# Minibinder variants against ribosomal protein bL25

The target is large ribosomal subunit protein bL25 from Bacteroidales.

Target sequence: MKTFDLSASARQDLGKKASKELRKGDNIPAVIYGANFNQSIVVTDDAVRKLIYSPDIFVVNMSIDGKATTCILKDIQFHPVTDRILHIDFLQIEEAKPIVIDVPVKLTGHAEGVKAGGKLSLEMRKIRVKGLYKNIPEFLSIDVTNLGLGKTLQIGQLSFDNLELMNAKNNVVAAVKLTRAARGAAAKAGK

Starting binder sequence: DHRIRRLLRELKEAMRPFKDYPEVYDILDRHLRNMMEVLRRGDKRFVRKVARRMMRFARSLEELGFNMTEILRVLEKIERAAG

In silico complex, binder last:
Amino acid sequence: MKTFDLSASARQDLGKKASKELRKGDNIPAVIYGANFNQSIVVTDDAVRKLIYSPDIFVVNMSIDGKATTCILKDIQFHPVTDRILHIDFLQIEEAKPIVIDVPVKLTGHAEGVKAGGKLSLEMRKIRVKGLYKNIPEFLSIDVTNLGLGKTLQIGQLSFDNLELMNAKNNVVAAVKLTRAARGAAAKAGK
Amino acid sequence: DHRIRRLLRELKEAMRPFKDYPEVYDILDRHLRNMMEVLRRGDKRFVRKVARRMMRFARSLEELGFNMTEILRVLEKIERAAG
């Protein structure tokens, strides 16, 4: 996984009023937690925007008042009207404990169905996996070369070493859909 | 208004590249749906207000290196058509 460096400050004032005061500036209340750990922190909007709006997944190297820890971004609360980031959850990671994370999908190969006039459609942009953080790739590469016209590729057909796929096995990851031109060719052939 | 509805369809098409950026896409899509709902009720002034809010968000993303040119171009047309 890629790394992202983030500085944070510990916070002691945890009330709703204090959180509202923090948000008046560039500050965002956040929490970092683990199995037996919970710490309230503050990060800045500018510091986290590249983490939050990136398509990539990251191991976050967080410095809390100069003390280093390793975590992942787990959840973000946005204001529904202003789009302001209201709160962030970070999960502390441990080398021997699996994490659950959504990993980006990248399709490879030139699908047979596309050669036959179909349109390749990516139906799931991320797949939820469970595994040790060291085994989690930056993206899941899926070869669609053999995906035929009108066919789908489902979660149950995929396997990745040292990872458990958490989505339902019948969820469609990619498909080759009939186009207007391909439908016209099929109609002529069935004549 | 048929012009504004056509521009909202253009906006949806301009948003397609951002489907790979789910936090960005969700925010853009929420504003699009809000404009569509408000237009259905005939409130053009509020459509303009939502378009301006969406433009501010888009400009903030340009600071991060996103290419928002097409989205901003269509939003400016929506703002003018609604005002």

All structures and binding changes here come from computational modelling of predicted interfaces, and none is measured.

## 1. R53L

The R53L substitution is predicted to leave affinity for the target about the same. Arg53, in the binder's third helix, rests against the target's Val81, and leucine does likewise. This contact probably needs only the hydrocarbon part of arginine. The starting binder remains the parent sequence.

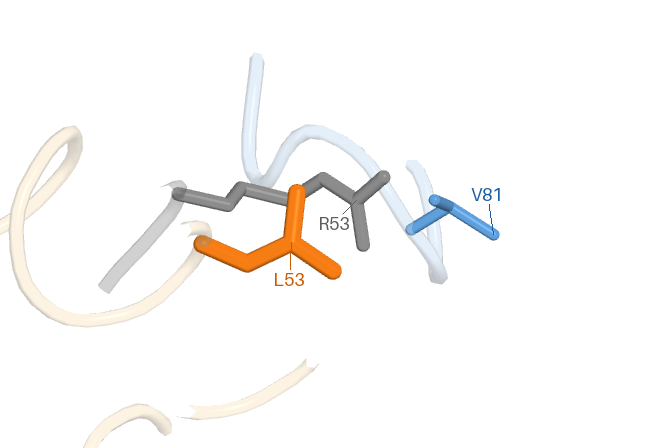
R53L beside target Val81, with the old side chain in gray, the new one in orange and the target in blue. Throughout, dashed lines are the polar contacts of just the one model drawn; the discussion ignores those that don't recur across predictions.

## 2. D20W and S60W

With D20W and S60W, the binder is expected to bind less strongly. In the parent sequence, loop residue Asp20 grazes target Pro55, and Ser60 in helix 3 hydrogen-bonds to target Arg49. The candidate has no reliable modelled position on the target and is dropped. Either tryptophan may be too bulky for its site.

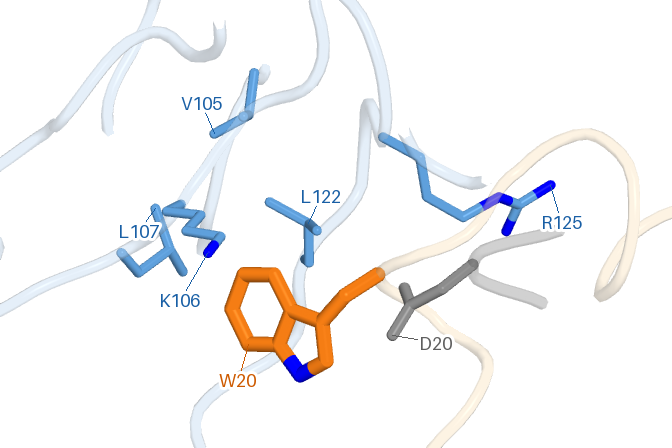
D20W with target Val105, Lys106, Leu107, Leu122 and Arg125.

## 3. Y21K and R53G

The Y21K and R53G changes seem to hurt predicted binding. They remove a loop ring that lies against target Pro55 and the helix 3 side chain that meets target Val81. Glycine may also loosen the helix, but the modelled complex is too uncertain to show which loss matters. Neither is kept.

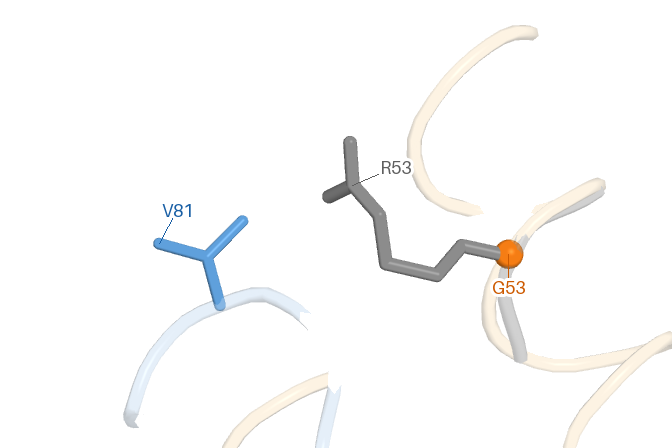
R53G near target Val81, with the candidate laid onto the parent's pose.

## 4. E23N

Versus the parent sequence, the E23N candidate is predicted to be a far stronger binder. Glu23, in helix 2, only skims the target's Ile52, Tyr53, Ile76 and Phe78. Asn23 settles against Ile52, Tyr53 and Phe78 and hydrogen-bonds to the Ile52 backbone. Elsewhere, binder Phe57 gains contact with target Asp83, while binder Ser60 loses its hydrogen bond to target Arg49.

Burying a charge is costly, so this largely hydrophobic patch probably accepts a neutral side chain much more readily than a carboxylate. This candidate becomes the parent sequence.

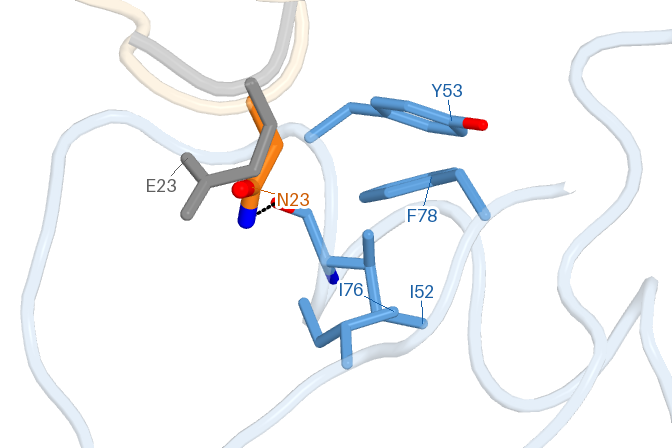
E23N among target Ile52, Tyr53, Ile76 and Phe78.

## 5. L61F and F66P

The L61F and F66P substitutions severely compromise predicted affinity. Leu61 in helix 3 and Phe66 in the following loop both lean on target Tyr53. Phe61 keeps that contact and also reaches target Arg49, whereas Pro66 makes no lasting contact. Crowding by the new ring, loss of the old one or proline's backbone constraint could each be responsible. The parent sequence stands.

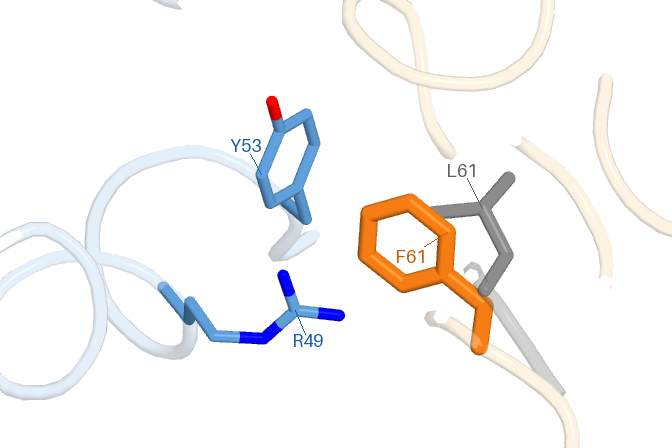
L61F beside target Arg49 and Tyr53.

## 6. K19Q and D20G

Edited by K19Q and D20G, the binder is expected to bind about as strongly as before. In the parent's loop, Lys19 lies against the like-charged target Arg125, with which Asp20 forms a salt bridge. Gln19 and Gly20 give up both interactions, and binder Tyr25 meets Arg125 instead. Removing a repulsion and an attraction together may roughly cancel out. The pair is not carried forward.

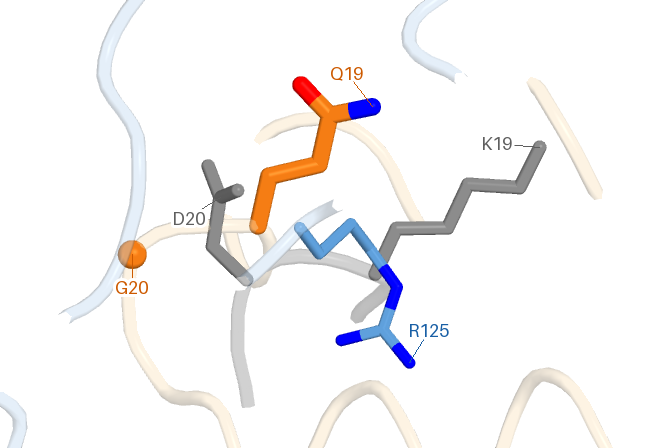
K19Q and D20G near target Arg125.

## 7. R30L, F57H and L64E

The R30L, F57H and L64E changes appear to hurt modelled binding badly. Arg30 in helix 2 touches target Pro80, hydrogen-bonds to its backbone and forms a salt bridge with target Asp83. In helix 3, Phe57 contacts target Tyr53 and Asp83, and Leu64 contacts target Arg49 and Tyr53.

The candidate cannot be placed reliably and is set aside. Leucine cannot make arginine's polar bonds, and the other substitutions put more polar groups beside the target's Tyr53 ring, so all three may contribute.

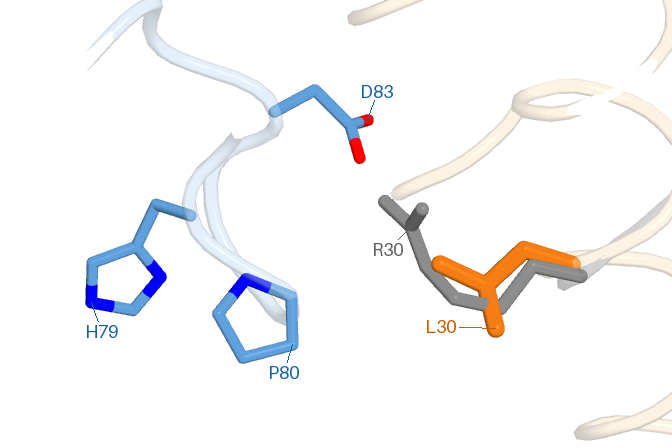
R30L with target His79, Pro80 and Asp83, the candidate overlaid on the parent's pose.

## 8. Y21E and L61I

Against the parent sequence, the candidate with Y21E and L61I is predicted to be much the weaker binder. Loop residue Tyr21 normally covers target Pro55, and Leu61 meets target Tyr53. No dependable complex emerges after the change. Glutamate is plausibly a poor partner for a proline ring, and isoleucine's branching may fit helix 3 less well. Both are discarded.

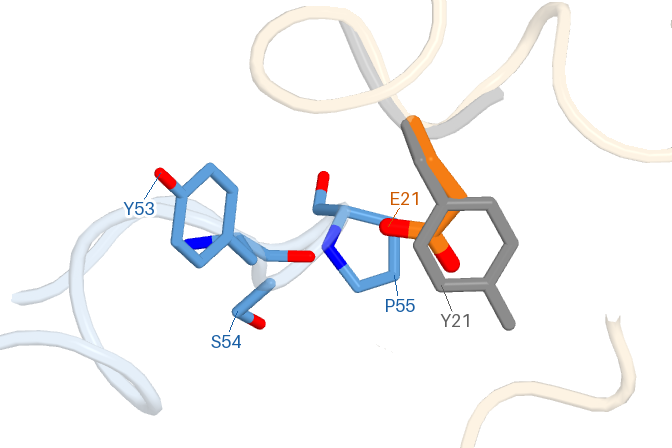
Y21E with target Tyr53, Ser54 and Pro55, the candidate laid onto the parent's pose.

## 9. R30E and F57N

The R30E and F57N substitutions sharply reduce computed affinity. Glu30 puts a negative charge where arginine pairs with target Asp83, and Asn57 removes the ring that contacts target Tyr53 and Asp83. Repulsion and lost packing are both reasonable explanations, though the candidate's placement is too uncertain to confirm either. The parent sequence is unchanged.

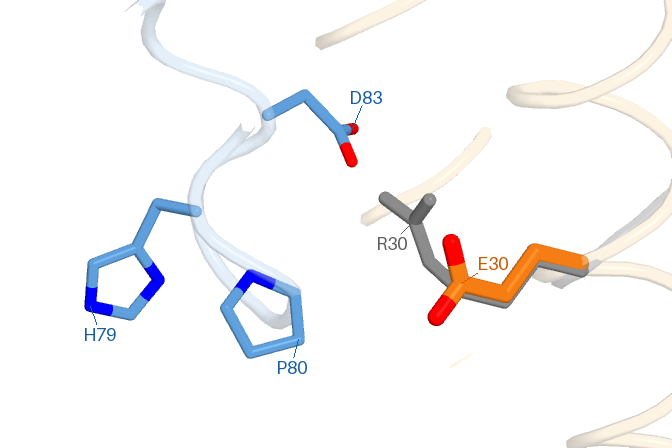
R30E with target His79, Pro80 and Asp83, the candidate superposed on the parent's pose.

## 10. K19N and L61W

If the binder takes K19N and L61W, it is expected to bind far less strongly. Asn19 replaces the like-charge pairing with a hydrogen bond to target Arg125 and touches target Leu122, while Trp61 still meets target Tyr53. However, binder Phe57 leaves Tyr53 and picks up target Thr82, Asn23 loses its packing against target Ile52, and Asp20 loses its salt bridge.

The large indole may disturb the fit around Tyr53, although its effect is not isolated. Neither substitution is retained.

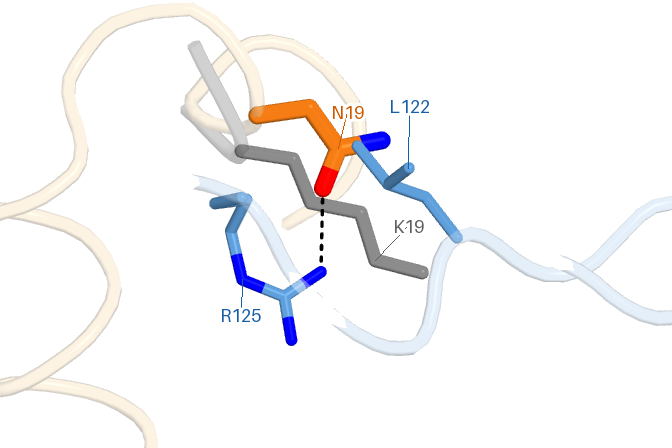
K19N with target Leu122 and Arg125, the parent laid onto the candidate's pose.

## 11. E13R, K19Q and D20G

The E13R, K19Q and D20G changes seem to do little to predicted binding. Position 13, in helix 1, has no persistent target contact with either side chain. As in candidate 6, the loop sheds both its repulsion and its salt bridge with target Arg125, and binder Tyr25 gains contact there. The similar outcome suggests that the charge at 13 matters little. The parent sequence stays.

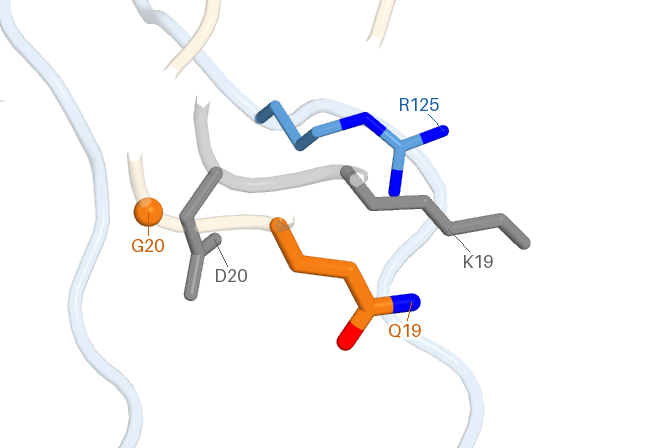
K19Q and D20G beside target Arg125.

## 12. K19Q and L61M

Versus the parent sequence, the candidate with K19Q and L61M is predicted to be the stronger binder. Gln19 lies against target Arg125 and hydrogen-bonds to it, this time with the Asp20 salt bridge intact. Met61 preserves leucine's contact with target Tyr53. Relief of charge repulsion may explain the gain, as may a better fit by flexible methionine. Both substitutions enter the parent sequence.

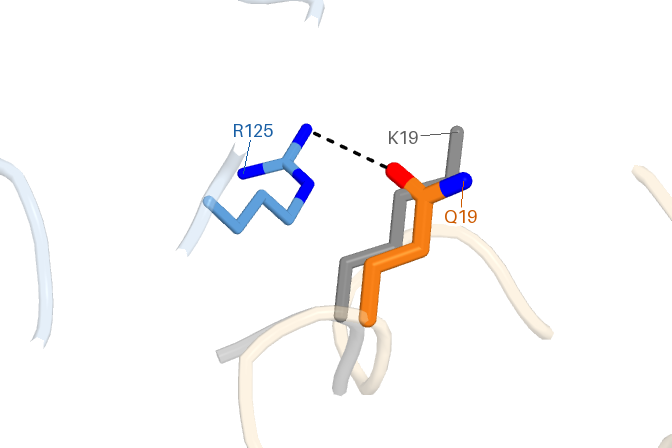
K19Q beside target Arg125.

## 13. D20L, P22L and F66I

The D20L, P22L and F66I substitutions boost predicted affinity. Leu20 trades the salt bridge with target Arg125 for contact with target Phe139. In helix 2, Leu22 rests on target Pro104 and Lys126, where proline only brushes Lys126. Ile66 keeps little of phenylalanine's contact with target Tyr53.

Binder Gln19 lets go of Arg125, but Tyr25 now lies against it and Asp26 supplies a new salt bridge. The binder thus appears to gain nonpolar contact while still pairing that charge. All three substitutions are carried forward.

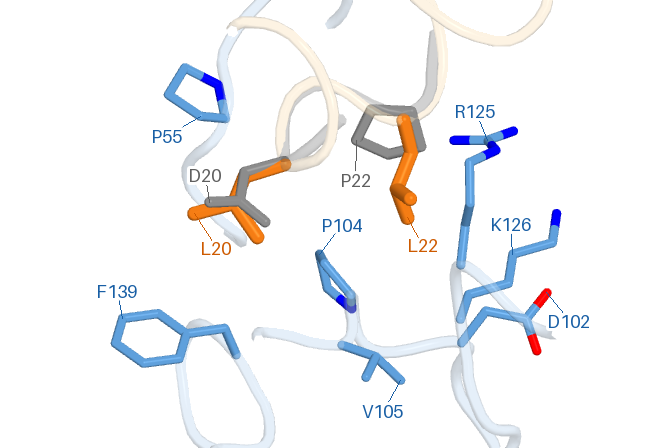
D20L and P22L with target residues including Pro104, Arg125, Lys126 and Phe139, the parent laid onto the candidate's pose.

## 14. L20F and R53N

With L20F and R53N, the binder is expected to bind much less strongly. The parent's Leu20 touches target Phe139, and its Arg53 touches target Val81. The candidate has no trustworthy pose and is dropped. An aromatic ring may be too large at 20, consistent with candidate 2, or asparagine too short and polar for Val81.

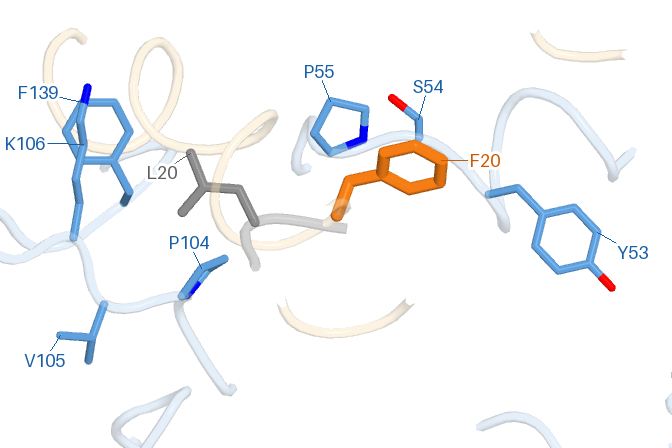
L20F with target residues including Pro55, Pro104 and Phe139, the candidate overlaid on the parent's pose.

## 15. L20I

The L20I change seems to make little difference to modelled binding. Isoleucine keeps the contact with target Phe139 and adds target Pro104, while binder Tyr21 gains a backbone hydrogen bond with target Arg125. The contacts do not explain why these additions bring no clear benefit. Leu20 stays in the parent sequence.

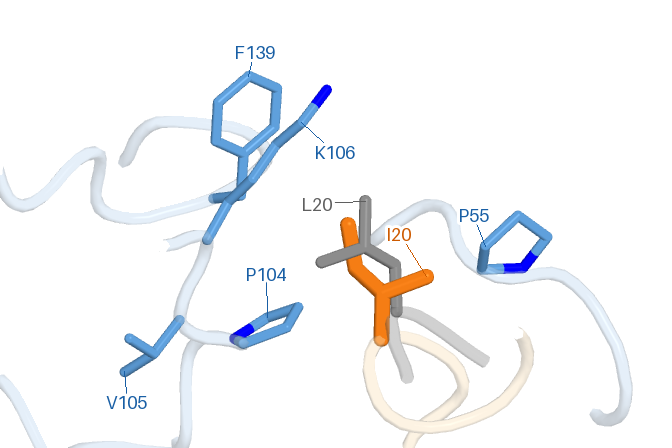
L20I with target Pro55, Pro104, Val105, Lys106 and Phe139.

## 16. N23Y

Compared with the parent sequence, the N23Y candidate is predicted to be about as good a binder. Tyrosine loses asparagine's hydrogen bond to the target's Ile52 backbone but spreads across target Ile52, Leu73, Ile76 and Phe78. Wider hydrophobic contact probably compensates, which fits the idea that glutamate's drawback here is its charge. Asn23 is retained.

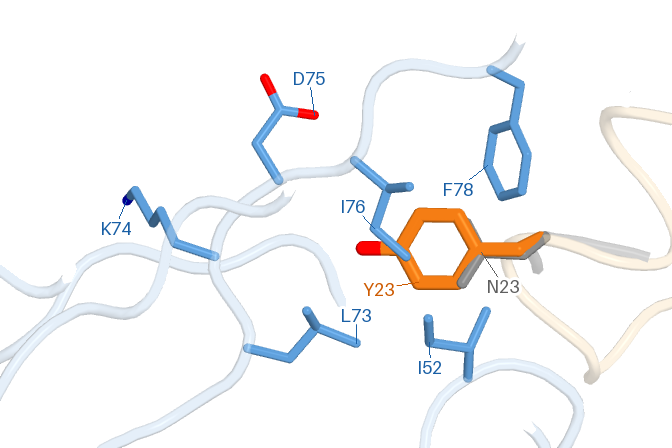
N23Y among target residues including Ile52, Leu73, Ile76 and Phe78.

## 17. L20G and V50G

The L20G and V50G substitutions largely spare predicted affinity. Gly20 gives up target Phe139 and only grazes target Pro55 and Pro104, while position 50 in helix 3 has no stable target contact either way. Binder Gln19 and Tyr21 gain contacts with target Arg125, so the loop may compensate, or Leu20 may simply contribute little. The parent sequence is kept.

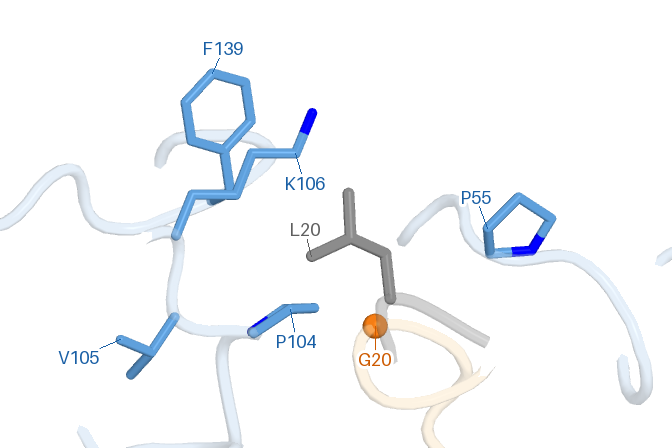
L20G with target Pro55, Pro104, Val105, Lys106 and Phe139.

## Final design

The best design overall is candidate 13, which carries K19Q, D20L, P22L, E23N, L61M and F66I. It is predicted to bind far better than the starting binder, and its interface is modelled with confidence.

Final sequence: DHRIRRLLRELKEAMRPFQLYLNVYDILDRHLRNMMEVLRRGDKRFVRKVARRMMRFARSMEELGINMTEILRVLEKIERAAG

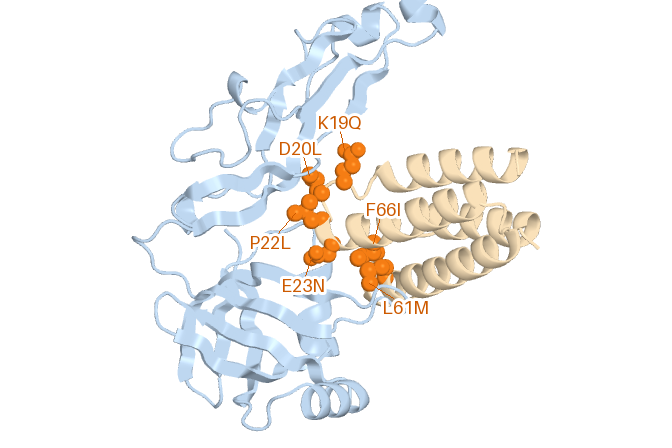
The whole final complex, with the target in pale blue, the binder in pale orange and side chains that differ from the start as orange spheres.

## What the target wants from a binder

The predictions most clearly favor an uncharged residue at binder position 23, against target Ile52 and Phe78. Asparagine and tyrosine serve about equally.

Around target Tyr53, they favor hydrophobic side chains, supplied by binder Val24, Phe57, Met61 and Leu64, with Tyr21 covering target Pro55. Target Asp83 takes polar bonds from binder Arg30 and His31, with Ile27 packed alongside, and target Val81 accepts arginine or leucine at binder position 53. Near target Arg125, the favored designs offer neutral or acidic partners such as Tyr25 and Asp26, while Leu22 reaches target Pro104 and Lys126. Binder position 20 tolerates leucine, isoleucine or glycine.

The predictions disfavor glutamate at binder position 23. They also disfavor candidates with aromatic residues at 20 or 61, a charge at 21, glycine or asparagine at 53, or replacements for Arg30 and Phe57. These latter warnings come from combined substitutions, so none is established on its own.